Client: The target is a DOMON-like domain-containing protein: MASYELSAFDRFHAVSVVGAIEQQAPHTLNVGFWIRDPNQLIVWPQEVAAHPRQDFLWEETCFEIFVGVHDEDYYREINLSPSQAWQSYQFEEYRYPESMPPLAAYDIELNHLKRTHYGLNVSLDLGQFMQQHRLKWANLYLGLTAVLKTKEGMQYYAMQHSGKSADFHNKRDWLHQF
The starting antibody Fv is: VH: DVQLQESGPSLVKPSQTLSLTCSVTGDSITSHTWSWIRKFPGNRLEYMGYVSIRGKARYNPSLKSRISITRDTSKNQYYLDLNSVTTEDTATYYCANLWRGYWGQGTLVTVSA VL: DIVLTQSPATLSVTPGNSVSLSCRASQSVYNYLHWYQQKSHESPRLLIKFASTRVSGIPSRFSGSGSGTDFTLSINSVETEDFGMYFCQQIGSFPPTFGGGTKLEIK

This is the structural model for those sequences.
């Protein structure tokens, strides 16, 4: 298990976010997000009864996982809402295709998504994605991000912010190696 | 408002290079993917290729040996070069941001001797 | 490349009547199918994205349906301004490809 402190792009320190990553054989990815919000600044979306796929989750508080492939341009983005909604998107290269919403990916499945007292836990099945592309864990790397809707505005958290603007699709910022 | 305008010659001789410019106003060329599409006589549309947000080009395989798409971010323009043209390259050429649905007016290029 | 076959090639209609235009893909494109209108001397105009989502500003008489390989554009109560060419386009696989078009003309 590896853990990463996520930082806001802006100089915003009122909320701390930690992400933890665990691979589980053969193709299960487990991620936990832990939030410390002592001033209760985060606006949490309302929980739904099931795990529907839903677009535009980043317009509210949303946790995201980027799955990159070493030496390849294509990647997957998984969006996870505290509401229990989720979505997976496929890209052939940096933000391509530029469709809005992005093209959904159906080769990543949700095992479970649970809102916890301190944040959010997710388990993903990467089996179809990894088998279709003949990938092993060593071929993958991971980025963790969060869009936090706060009472004071939107904040963009990532493992790293290497660019001049908040840009979660910068592969340089996807720091987790397997 | 985003606007795209094609410019270039309307007549090109066989074996020469067809060169077109797309001028973009109302948005930065580095913020989106920009495409070239052509429409032949008889209403057949062909996607030619794009230049990406990061300046990388990708081409329809049917044109790969003859096509080049480039951009100049300082002029907010992108370009089409199509080499070794024949009369079969006679078409109306469009620049477009395909994904947002913005198209230029189109420019007819005739290839004839 | 994914081939899109549109039918009919020409459709004659009296204004006020309804029509359906067909687009068939050579392999599944899921719902990654767009519809365009192009009138004479104009650039293409996006009507429907993702098979069934009407673009903002497009009249409600236009609707799209279908998924996989078979898609339909419906125009309820055709108006005189609707005459022109209609193209389908797939975006599910590079390169994007277009159908051959259906000409909608006055009967």
């Amino acid at each position: 298990m590896a853990s990463y402190e996520l930082s806001a792009f802006d100089r915003f320190h009122a909320v701390s976010v930690v992400g933890a990553i665990e691979q589980q054989a053969p193709h299960t990815l487990n991620v936990g997000f832990w939030i410390r919000d002592p001033n209760q600044l985060i606006v949490w979306p309302q929980e739904v009864a099931a795990h529907p796929r839903q677009d535009f989750l980043w317009e509210e508080t949303c946790f995201e996982i980027f799955v990159g492939v070493h030496d390849e341009d294509y990647y997957r983005e998984i969006n996870l809402s505290p509401s229990q909604a989720w979505q997976s998107y496929q890209f052939e290269e940096y933000r391509y295709p530029e469709s809005m919403p992005p093209l959904a990916a159906y080769d990543i499945e949700l095992n479970h998504l649970k809102r916890t007292h301190y944040g959010l836990n997710v388990s993903l099945d990467l089996g179809q994605f990894m088998q279709q592309h003949r990938l092993k864990w060593a071929n993958l790397y991971l980025g963790l991000t969060a869009v936090l809707k706060t009472k004071e505005g939107m904040q963009y958290y990532a493992m790293q912010h290497s660019g001049k603007s908040a840009d979660f699709h910068n592969k340089r910022d996807w720091l987790h190696q397997f | 408002d985003v606007q795209l305008q094609e410019s270039g010659p309307s007549l090109v001789k066989p074996s020469q290079t067809l060169s077109l410019t797309c001028s973009v106003t109302g948005d930065s060329i580095t913020s989106h993917t920009w495409s070239w599409i052509r429409k032949f006589p008889g209403n057949r549309l062909e996607y030619m290729g794009y230049v990406s947000i990061r300046g990388k080009a990708r081409y329809n395989p049917s044109l790969k040996s003859r096509i080049s798409i480039t951009r100049d971010t300082s002029k907010n323009q992108y370009y089409l070069d199509l080499n070794s043209v024949t009369t079969e390259d006679t078409a109306t050429y469009y620049c477009a941001n395909l994904w947002r649905g913005y198209w230029g007016q189109g420019t007819l290029v005739t290839v004839s001797a | 490349d994914i081939v899109l076959t549109q039918s009919p090639a020409t459709l004659s209609v009296t204004p006020g009547n309804s029509v359906s235009l067909s687009c068939r893909a050579s392999q599944s494109v899921y719902n990654y199918l767009h519809w365009y209108q192009q009138k004479s001397h104009e650039s293409p105009r996006l009507l429907i994205k993702f098979a069934s989502t009407r673009v903002s500003g497009i009249p409600s008489r236009f609707s799209g349906s279908g998924s996989g390989t078979d898609f339909t554009l419906s125009i309820n109560s055709v108006e005189t301004e609707d005459f022109g060419m209609y193209f389908c386009q797939q975006i599910g696989s590079f390169p994007p490809t277009f159908g051959g078009g259906t000409k909608l003309e006055i009967k």

Consultant: All the structures and binding changes here are a computational model's predictions, not measurements.

Client: Numbering each chain sequentially, the first variant has light-chain Tyr30His and Gly92Leu. Neither original residue keeps steady contact with the target. Does it bind more tightly than the starting design?

Consultant: Yes, it is predicted to, and it becomes the current lead. His30 packs against target Tyr106, while Leu92 grazes target Gln90, Glu92 and Leu103. Heavy-chain Arg54 gains a salt bridge to target Asp167, and light-chain Phe94 meets target Tyr96. The broader interface probably helps, though neither mutation can be credited alone.

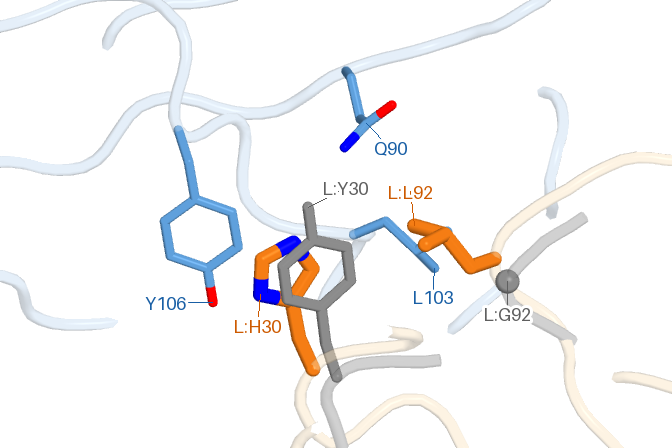
Light-chain Tyr30His and Gly92Leu near target Gln90, Leu103 and Tyr106, with old side chains gray, new ones orange and target residues blue. The close-ups each come from a single predicted structure, whose polar contacts are dashed; a bond that most other predictions lack is treated as absent in the text.

Client: Next come heavy-chain Tyr50Ile and light-chain Phe50Asp. The tyrosine hydrogen-bonds to target Glu93 and packs against it and Tyr96; the phenylalanine lies against target Met100 and Pro101. Might binding be poorer?

Consultant: Yes, much poorer binding is expected. Ile50 keeps only Tyr96, Asp50 just brushes Pro101, and the new heavy-chain Arg54 and light-chain Phe94 contacts disappear. Isoleucine has no hydroxyl for Glu93, and aspartate likely suits a nonpolar patch badly.

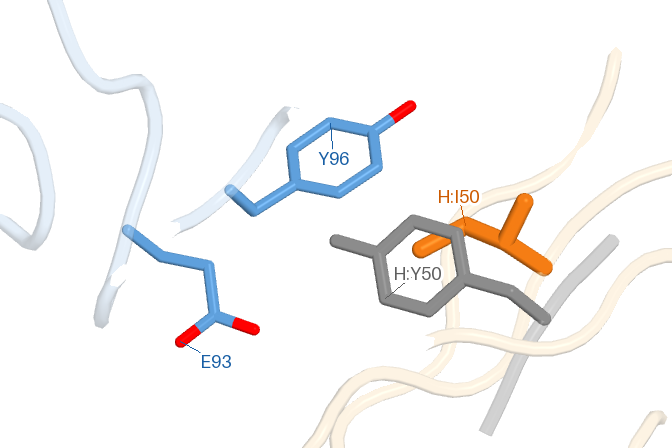
Heavy-chain Tyr50Ile with target Glu93 and Tyr96.

Client: Heavy-chain Trp99 covers the target loop from Tyr96 to Ser99. Light-chain Tyr32 packs on target Leu103 and hydrogen-bonds to the Ala104 backbone. How do Trp99Phe and Tyr32Phe together change affinity?

Consultant: They probably lower it sharply, and no reliable binding pose emerges. Both positions stay aromatic, but one ring shrinks and the other loses its hydroxyl; either could matter.

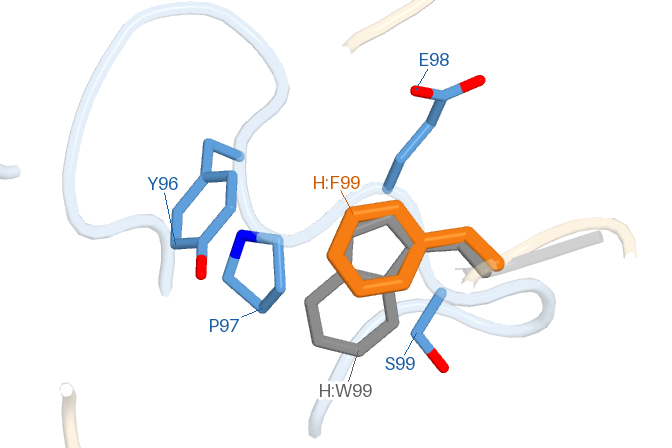
Heavy-chain Trp99Phe, overlaid on the earlier pose, with target Tyr96, Pro97, Glu98 and Ser99.

Client: Heavy-chain Thr33 packs on target Tyr96 and hydrogen-bonds to Glu98 through both backbone and side chain. Does Thr33His, with Trp replacing the light-chain Tyr32 beside target Leu103 and Ala104, tighten binding?

Consultant: No; Thr33His with Tyr32Trp is predicted to bind far more weakly. The model cannot place this variant confidently. Both replacements are bulkier, so crowding is plausible.

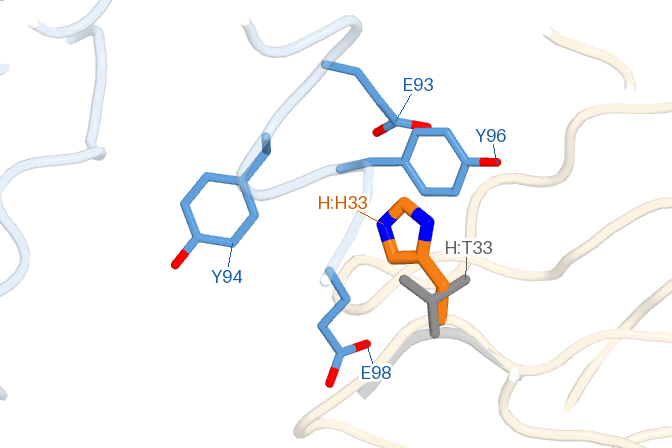
Heavy-chain Thr33His, overlaid on the earlier pose, with target Glu93, Tyr94, Tyr96 and Glu98.

Client: Light-chain Phe94 rests against target Tyr96. Might Phe94Val bind more poorly?

Consultant: Yes, poorer binding is expected. Val94 contacts target Glu92 instead. Heavy-chain Tyr47 and Asn97 gain hydrogen bonds to target Tyr96 and Glu98, but contacts with target Tyr94, Asp167 and Met100 are lost. Valine seems too short to replace the ring against Tyr96.

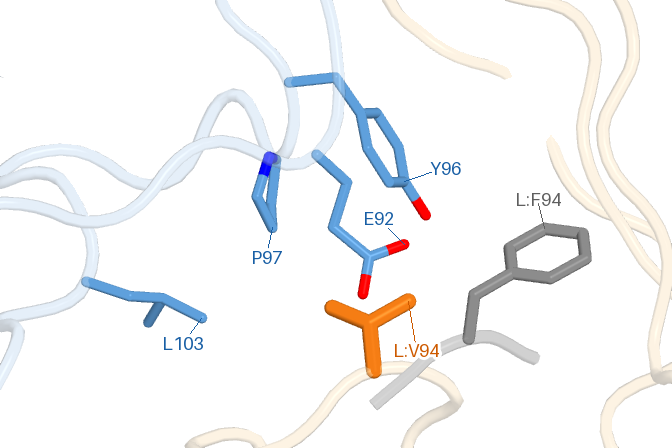
Light-chain Phe94Val with target Glu92, Tyr96, Pro97 and Leu103.

Client: Heavy-chain Ile53 packs on target Tyr94 and Arg95, and light-chain Tyr32 still holds Leu103 and Ala104. How do Ile53Glu and Tyr32Ile change affinity?

Consultant: They probably lower it greatly. Glu53 keeps only Tyr94, and Ile32 keeps Leu103 but cannot form the Ala104 hydrogen bond. Heavy-chain Asn97 picks up a bond to target Glu98 as Thr33 loses one, and the Asp167 and Met100 contacts go. Added negative charge may also be unwelcome near this acidic surface.

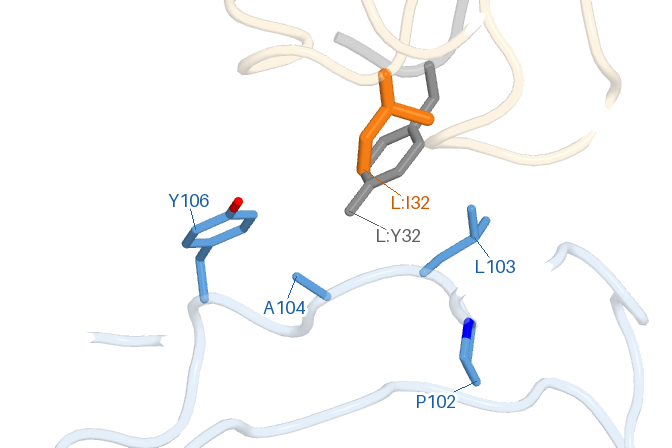
Light-chain Tyr32Ile with target Pro102, Leu103, Ala104 and Tyr106.

Client: Take heavy-chain Thr33Asn, at the contact with target Tyr96 and Glu98, plus light-chain Phe50Tyr, at Met100 and Pro101. Is binding tighter?

Consultant: No; it is predicted to be far weaker, with no dependable pose. These modest-looking changes may upset the hydrogen-bond geometry at Glu98 or the nonpolar packing at Met100.

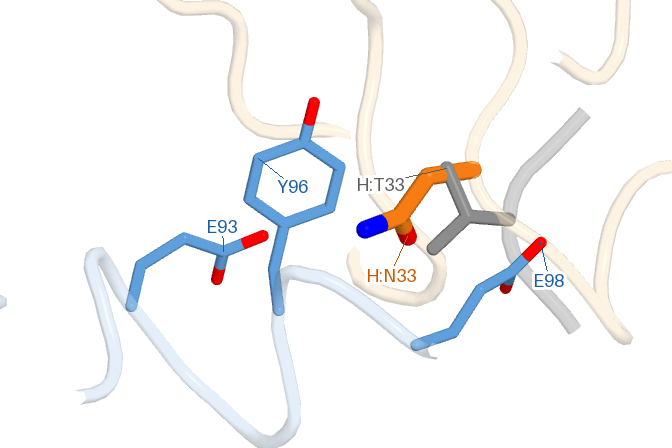
Heavy-chain Thr33Asn with target Glu93, Tyr96 and Glu98.

Client: Light-chain Pro96 only grazes target Tyr96. Might Pro96Leu weaken binding?

Consultant: No; it should bind better, and it joins the current lead. Leu96 also only grazes Tyr96, while the heavy-chain Arg54 salt bridge and light-chain Phe94 packing drop out, so the contacts do not explain the gain. Leucine may help the antibody loop settle.

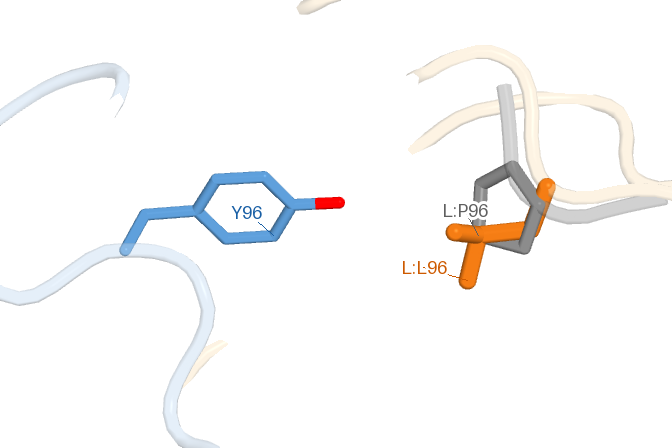
Light-chain Pro96Leu with target Tyr96.

Client: Heavy-chain Tyr50 engages target Glu93 and Tyr96, and light-chain Ser93 brushes target Glu92. How do Tyr50Ser and Ser93Pro change affinity?

Consultant: They probably lower it a great deal. Neither new residue holds a steady contact, and heavy-chain Trp99 loses Tyr96. Heavy-chain Ser52 bonds to Glu93 and light-chain Leu92 packs on target Leu103, but these apparently cannot offset the lost packing around Tyr96.

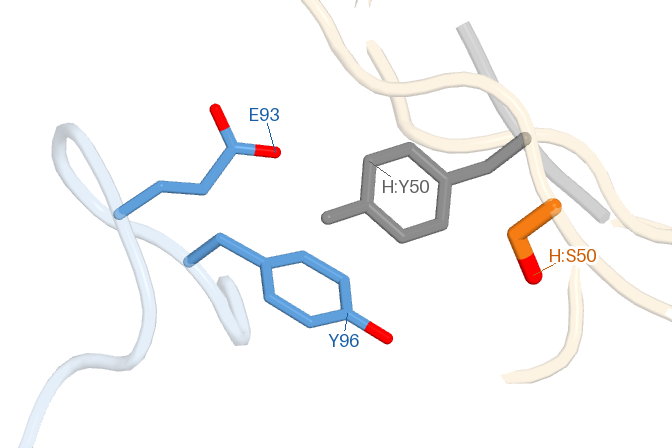
Heavy-chain Tyr50Ser with target Glu93 and Tyr96.

Client: Now heavy-chain Trp99Tyr, over target Tyr96 to Ser99, comes with light-chain Leu96Pro, undoing the leucine that skims Tyr96. Does this bind more tightly than the current lead?

Consultant: No; predicted binding is weaker. Tyr99 keeps all four loop contacts and adds a hydrogen bond to Tyr96, while light-chain Pro96 makes no steady contact. Giving up the favorable leucine could explain the drop, so the tyrosine's share is unclear.

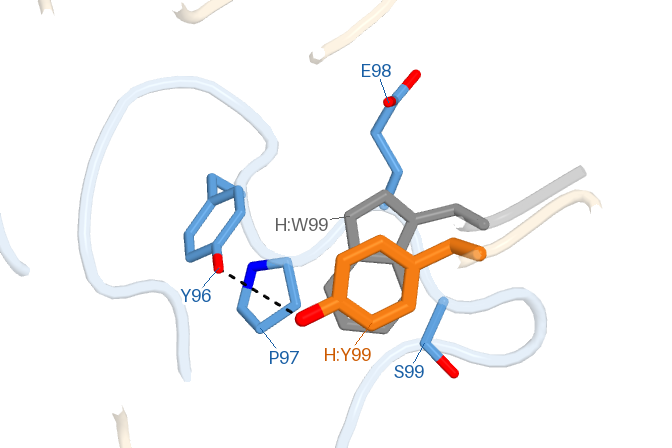
Heavy-chain Trp99Tyr with target Tyr96, Pro97, Glu98 and Ser99.

Client: Light-chain Phe50 packs on target Met100 and Pro101, and light-chain Ile91 lightly touches target Ser99 and Leu103. Might Phe50Tyr with Ile91Leu bind more poorly?

Consultant: Yes, far poorer binding is expected. Tyr50 packs on Ser99 and hydrogen-bonds to the Met100 backbone, while Leu91 only skims Leu103. Trading nonpolar packing for a hydrogen bond may be costly, though Leu91 could contribute.

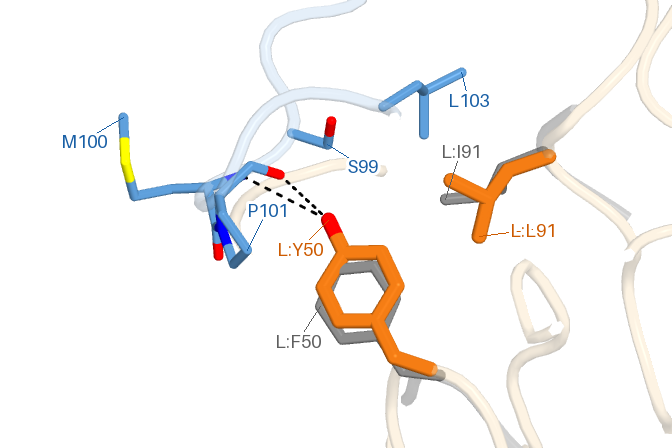
Light-chain Phe50Tyr and Ile91Leu with target Ser99, Met100, Pro101 and Leu103.

Client: How does light-chain Leu96Trp change affinity, given that the leucine has only a glancing contact with target Tyr96?

Consultant: It probably lowers it steeply, and the pose becomes uncertain. A site that accepts proline and prefers leucine may lack room for tryptophan's double ring.

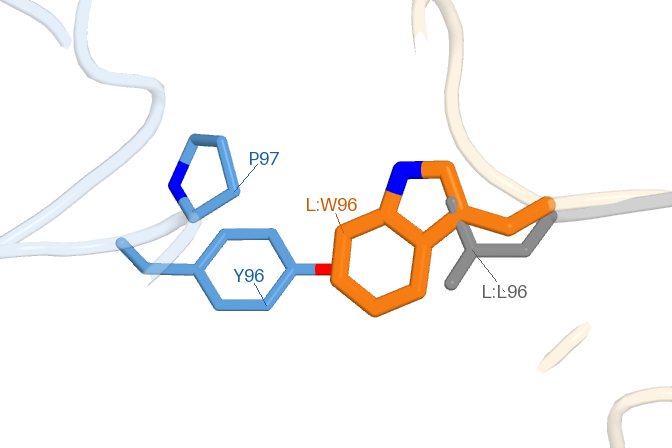
Light-chain Leu96Trp, overlaid on the earlier pose, with target Tyr96 and Pro97.

Client: Heavy-chain Tyr50Arg changes the contact with target Glu93 and Tyr96, and light-chain Tyr32Ser the one with Leu103 and Ala104. Does this variant bind more tightly?

Consultant: No; binding is predicted to be much weaker, without a trustworthy pose. Arginine could in principle pair with Glu93, but removing two aromatic rings likely costs too much packing.

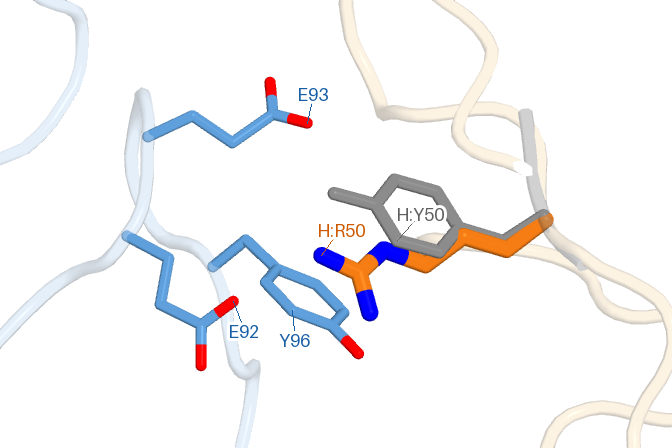
Heavy-chain Tyr50Arg, overlaid on the earlier pose, with target Glu92, Glu93 and Tyr96.

Client: Heavy-chain Arg58 forms a salt bridge with target Glu92. Might Arg58Ala bind more poorly?

Consultant: Yes, poorer binding is expected. Ala58 makes no lasting contact and no other contacts change, which suggests that the charge pair itself contributes.

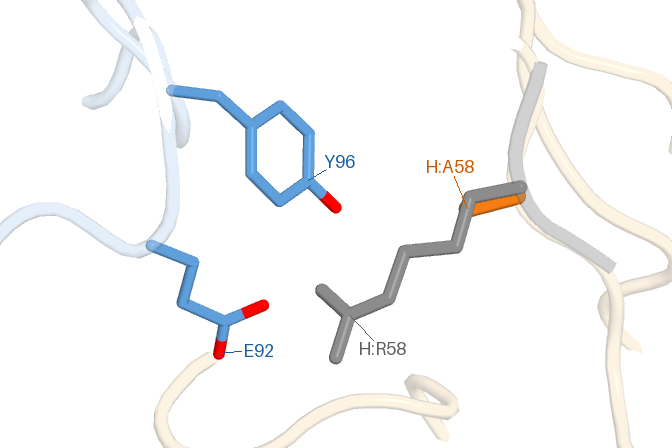
Heavy-chain Arg58Ala with target Glu92 and Tyr96.

Client: Heavy-chain Tyr50 sits against target Glu93 and Tyr96, whereas heavy-chain Arg100 has no steady target contact. How do Tyr50Glu and Arg100Glu change affinity?

Consultant: They probably lower it markedly. Glu50 packs on and hydrogen-bonds to Tyr96 but loses Glu93, and Glu100 makes no steady contact. Neighbors rearrange, with heavy-chain Ser52 bonding to Glu93 and Ile53 and Trp99 losing target Tyr94 and Tyr96. The shift toward negative charge may repel the target's glutamates.

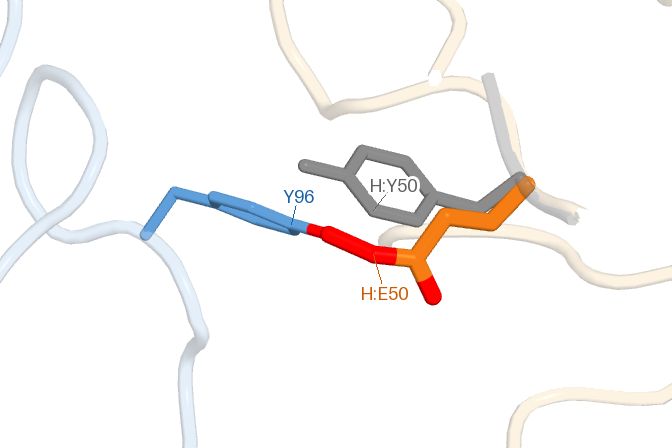
Heavy-chain Tyr50Glu with target Tyr96, the earlier binder overlaid on the new pose.

Client: Heavy-chain Ser52 brushes target Glu93, and light-chain Asn31 has no steady contact. Do Ser52Asn and Asn31Lys tighten binding?

Consultant: Yes, tighter binding is predicted, and both enter the current lead. Asn52 hydrogen-bonds to Glu93, while Lys31 makes no steady contact. Heavy-chain Arg54 regains target Asp167, light-chain Phe94 regains target Tyr96 as heavy-chain Thr33 loses it, and light-chain Tyr32 adds target Tyr106. Asparagine's longer reach and lysine's positive charge could each help.

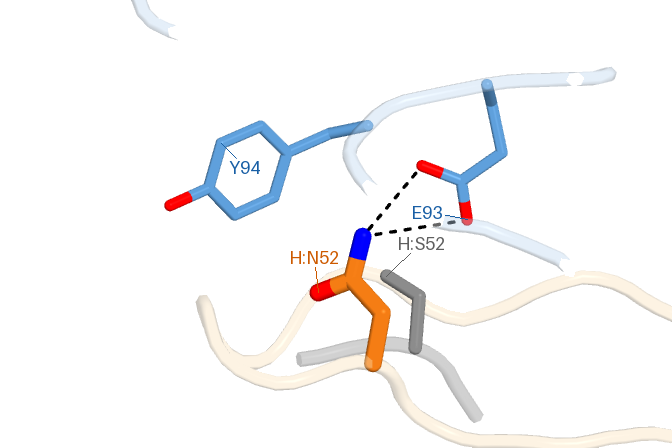
Heavy-chain Ser52Asn with target Glu93 and Tyr94.

Client: Heavy-chain Trp99 still spans target Tyr96 to Ser99. Might Trp99Tyr alone bind more poorly?

Consultant: Yes, poorer binding is expected. Tyr99 again touches all four residues and hydrogen-bonds to Tyr96, and heavy-chain Thr33 recovers its Tyr96 packing. The contacts alone do not explain the drop; tryptophan's broader ring probably covers the loop better.

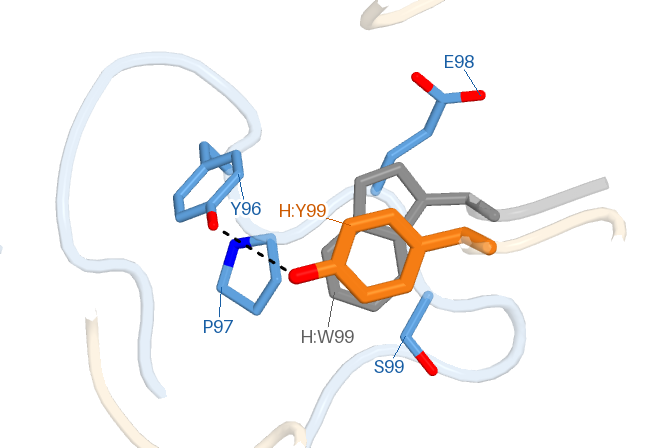
Heavy-chain Trp99Tyr with target Tyr96, Pro97, Glu98 and Ser99.

Client: Which design is best overall?

Consultant: The current lead, with heavy-chain Ser52Asn and light-chain Tyr30His, Asn31Lys, Gly92Leu and Pro96Leu. It has a confidently modelled interface and is predicted to bind far better than the start: VH: DVQLQESGPSLVKPSQTLSLTCSVTGDSITSHTWSWIRKFPGNRLEYMGYVNIRGKARYNPSLKSRISITRDTSKNQYYLDLNSVTTEDTATYYCANLWRGYWGQGTLVTVSA VL: DIVLTQSPATLSVTPGNSVSLSCRASQSVHKYLHWYQQKSHESPRLLIKFASTRVSGIPSRFSGSGSGTDFTLSINSVETEDFGMYFCQQILSFPLTFGGGTKLEIK

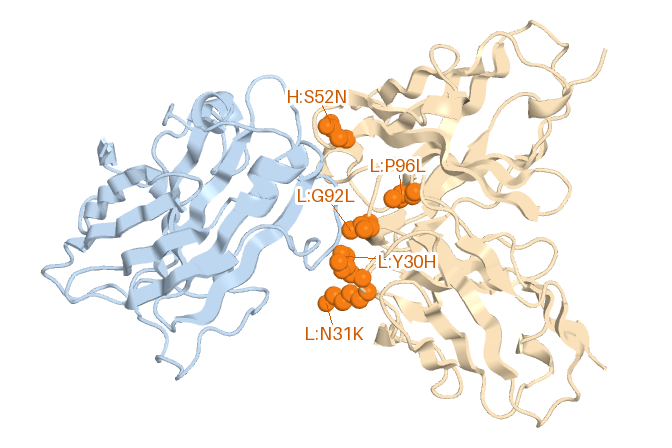
The final complex, with the target pale blue, the binder pale orange and side chains that differ from the start as orange spheres.

Client: What does this target want from a binder?

Consultant: The predictions favor aromatic cover for the target loop from Glu93 to Tyr106. Heavy-chain Trp99 spans Tyr96 to Ser99, heavy-chain Tyr50 and light-chain Phe94 pack on Tyr96, and light-chain Phe50 covers Met100 and Pro101. Light-chain Tyr32 packs on Leu103 and bonds to Ala104, with His30 alongside on Tyr106.

They also favor partners for the target's acidic residues: hydrogen bonds from heavy-chain His32 and Thr33 to Glu98 and from Tyr50 and Asn52 to Glu93, and salt bridges from heavy-chain Arg54, Lys56 and Arg58 to Asp167, Asp73 and Glu92 respectively.

Single mutations support keeping heavy-chain Trp99 and Arg58, light-chain Phe94, and a medium-sized leucine at light-chain 96. The other preferences rest on paired mutations or modelled contacts and are less certain. The predictions disfavor shrinking the aromatic side chains, adding acidic ones, crowding heavy-chain 33 or light-chain 96, and trading good packing for an extra hydrogen bond.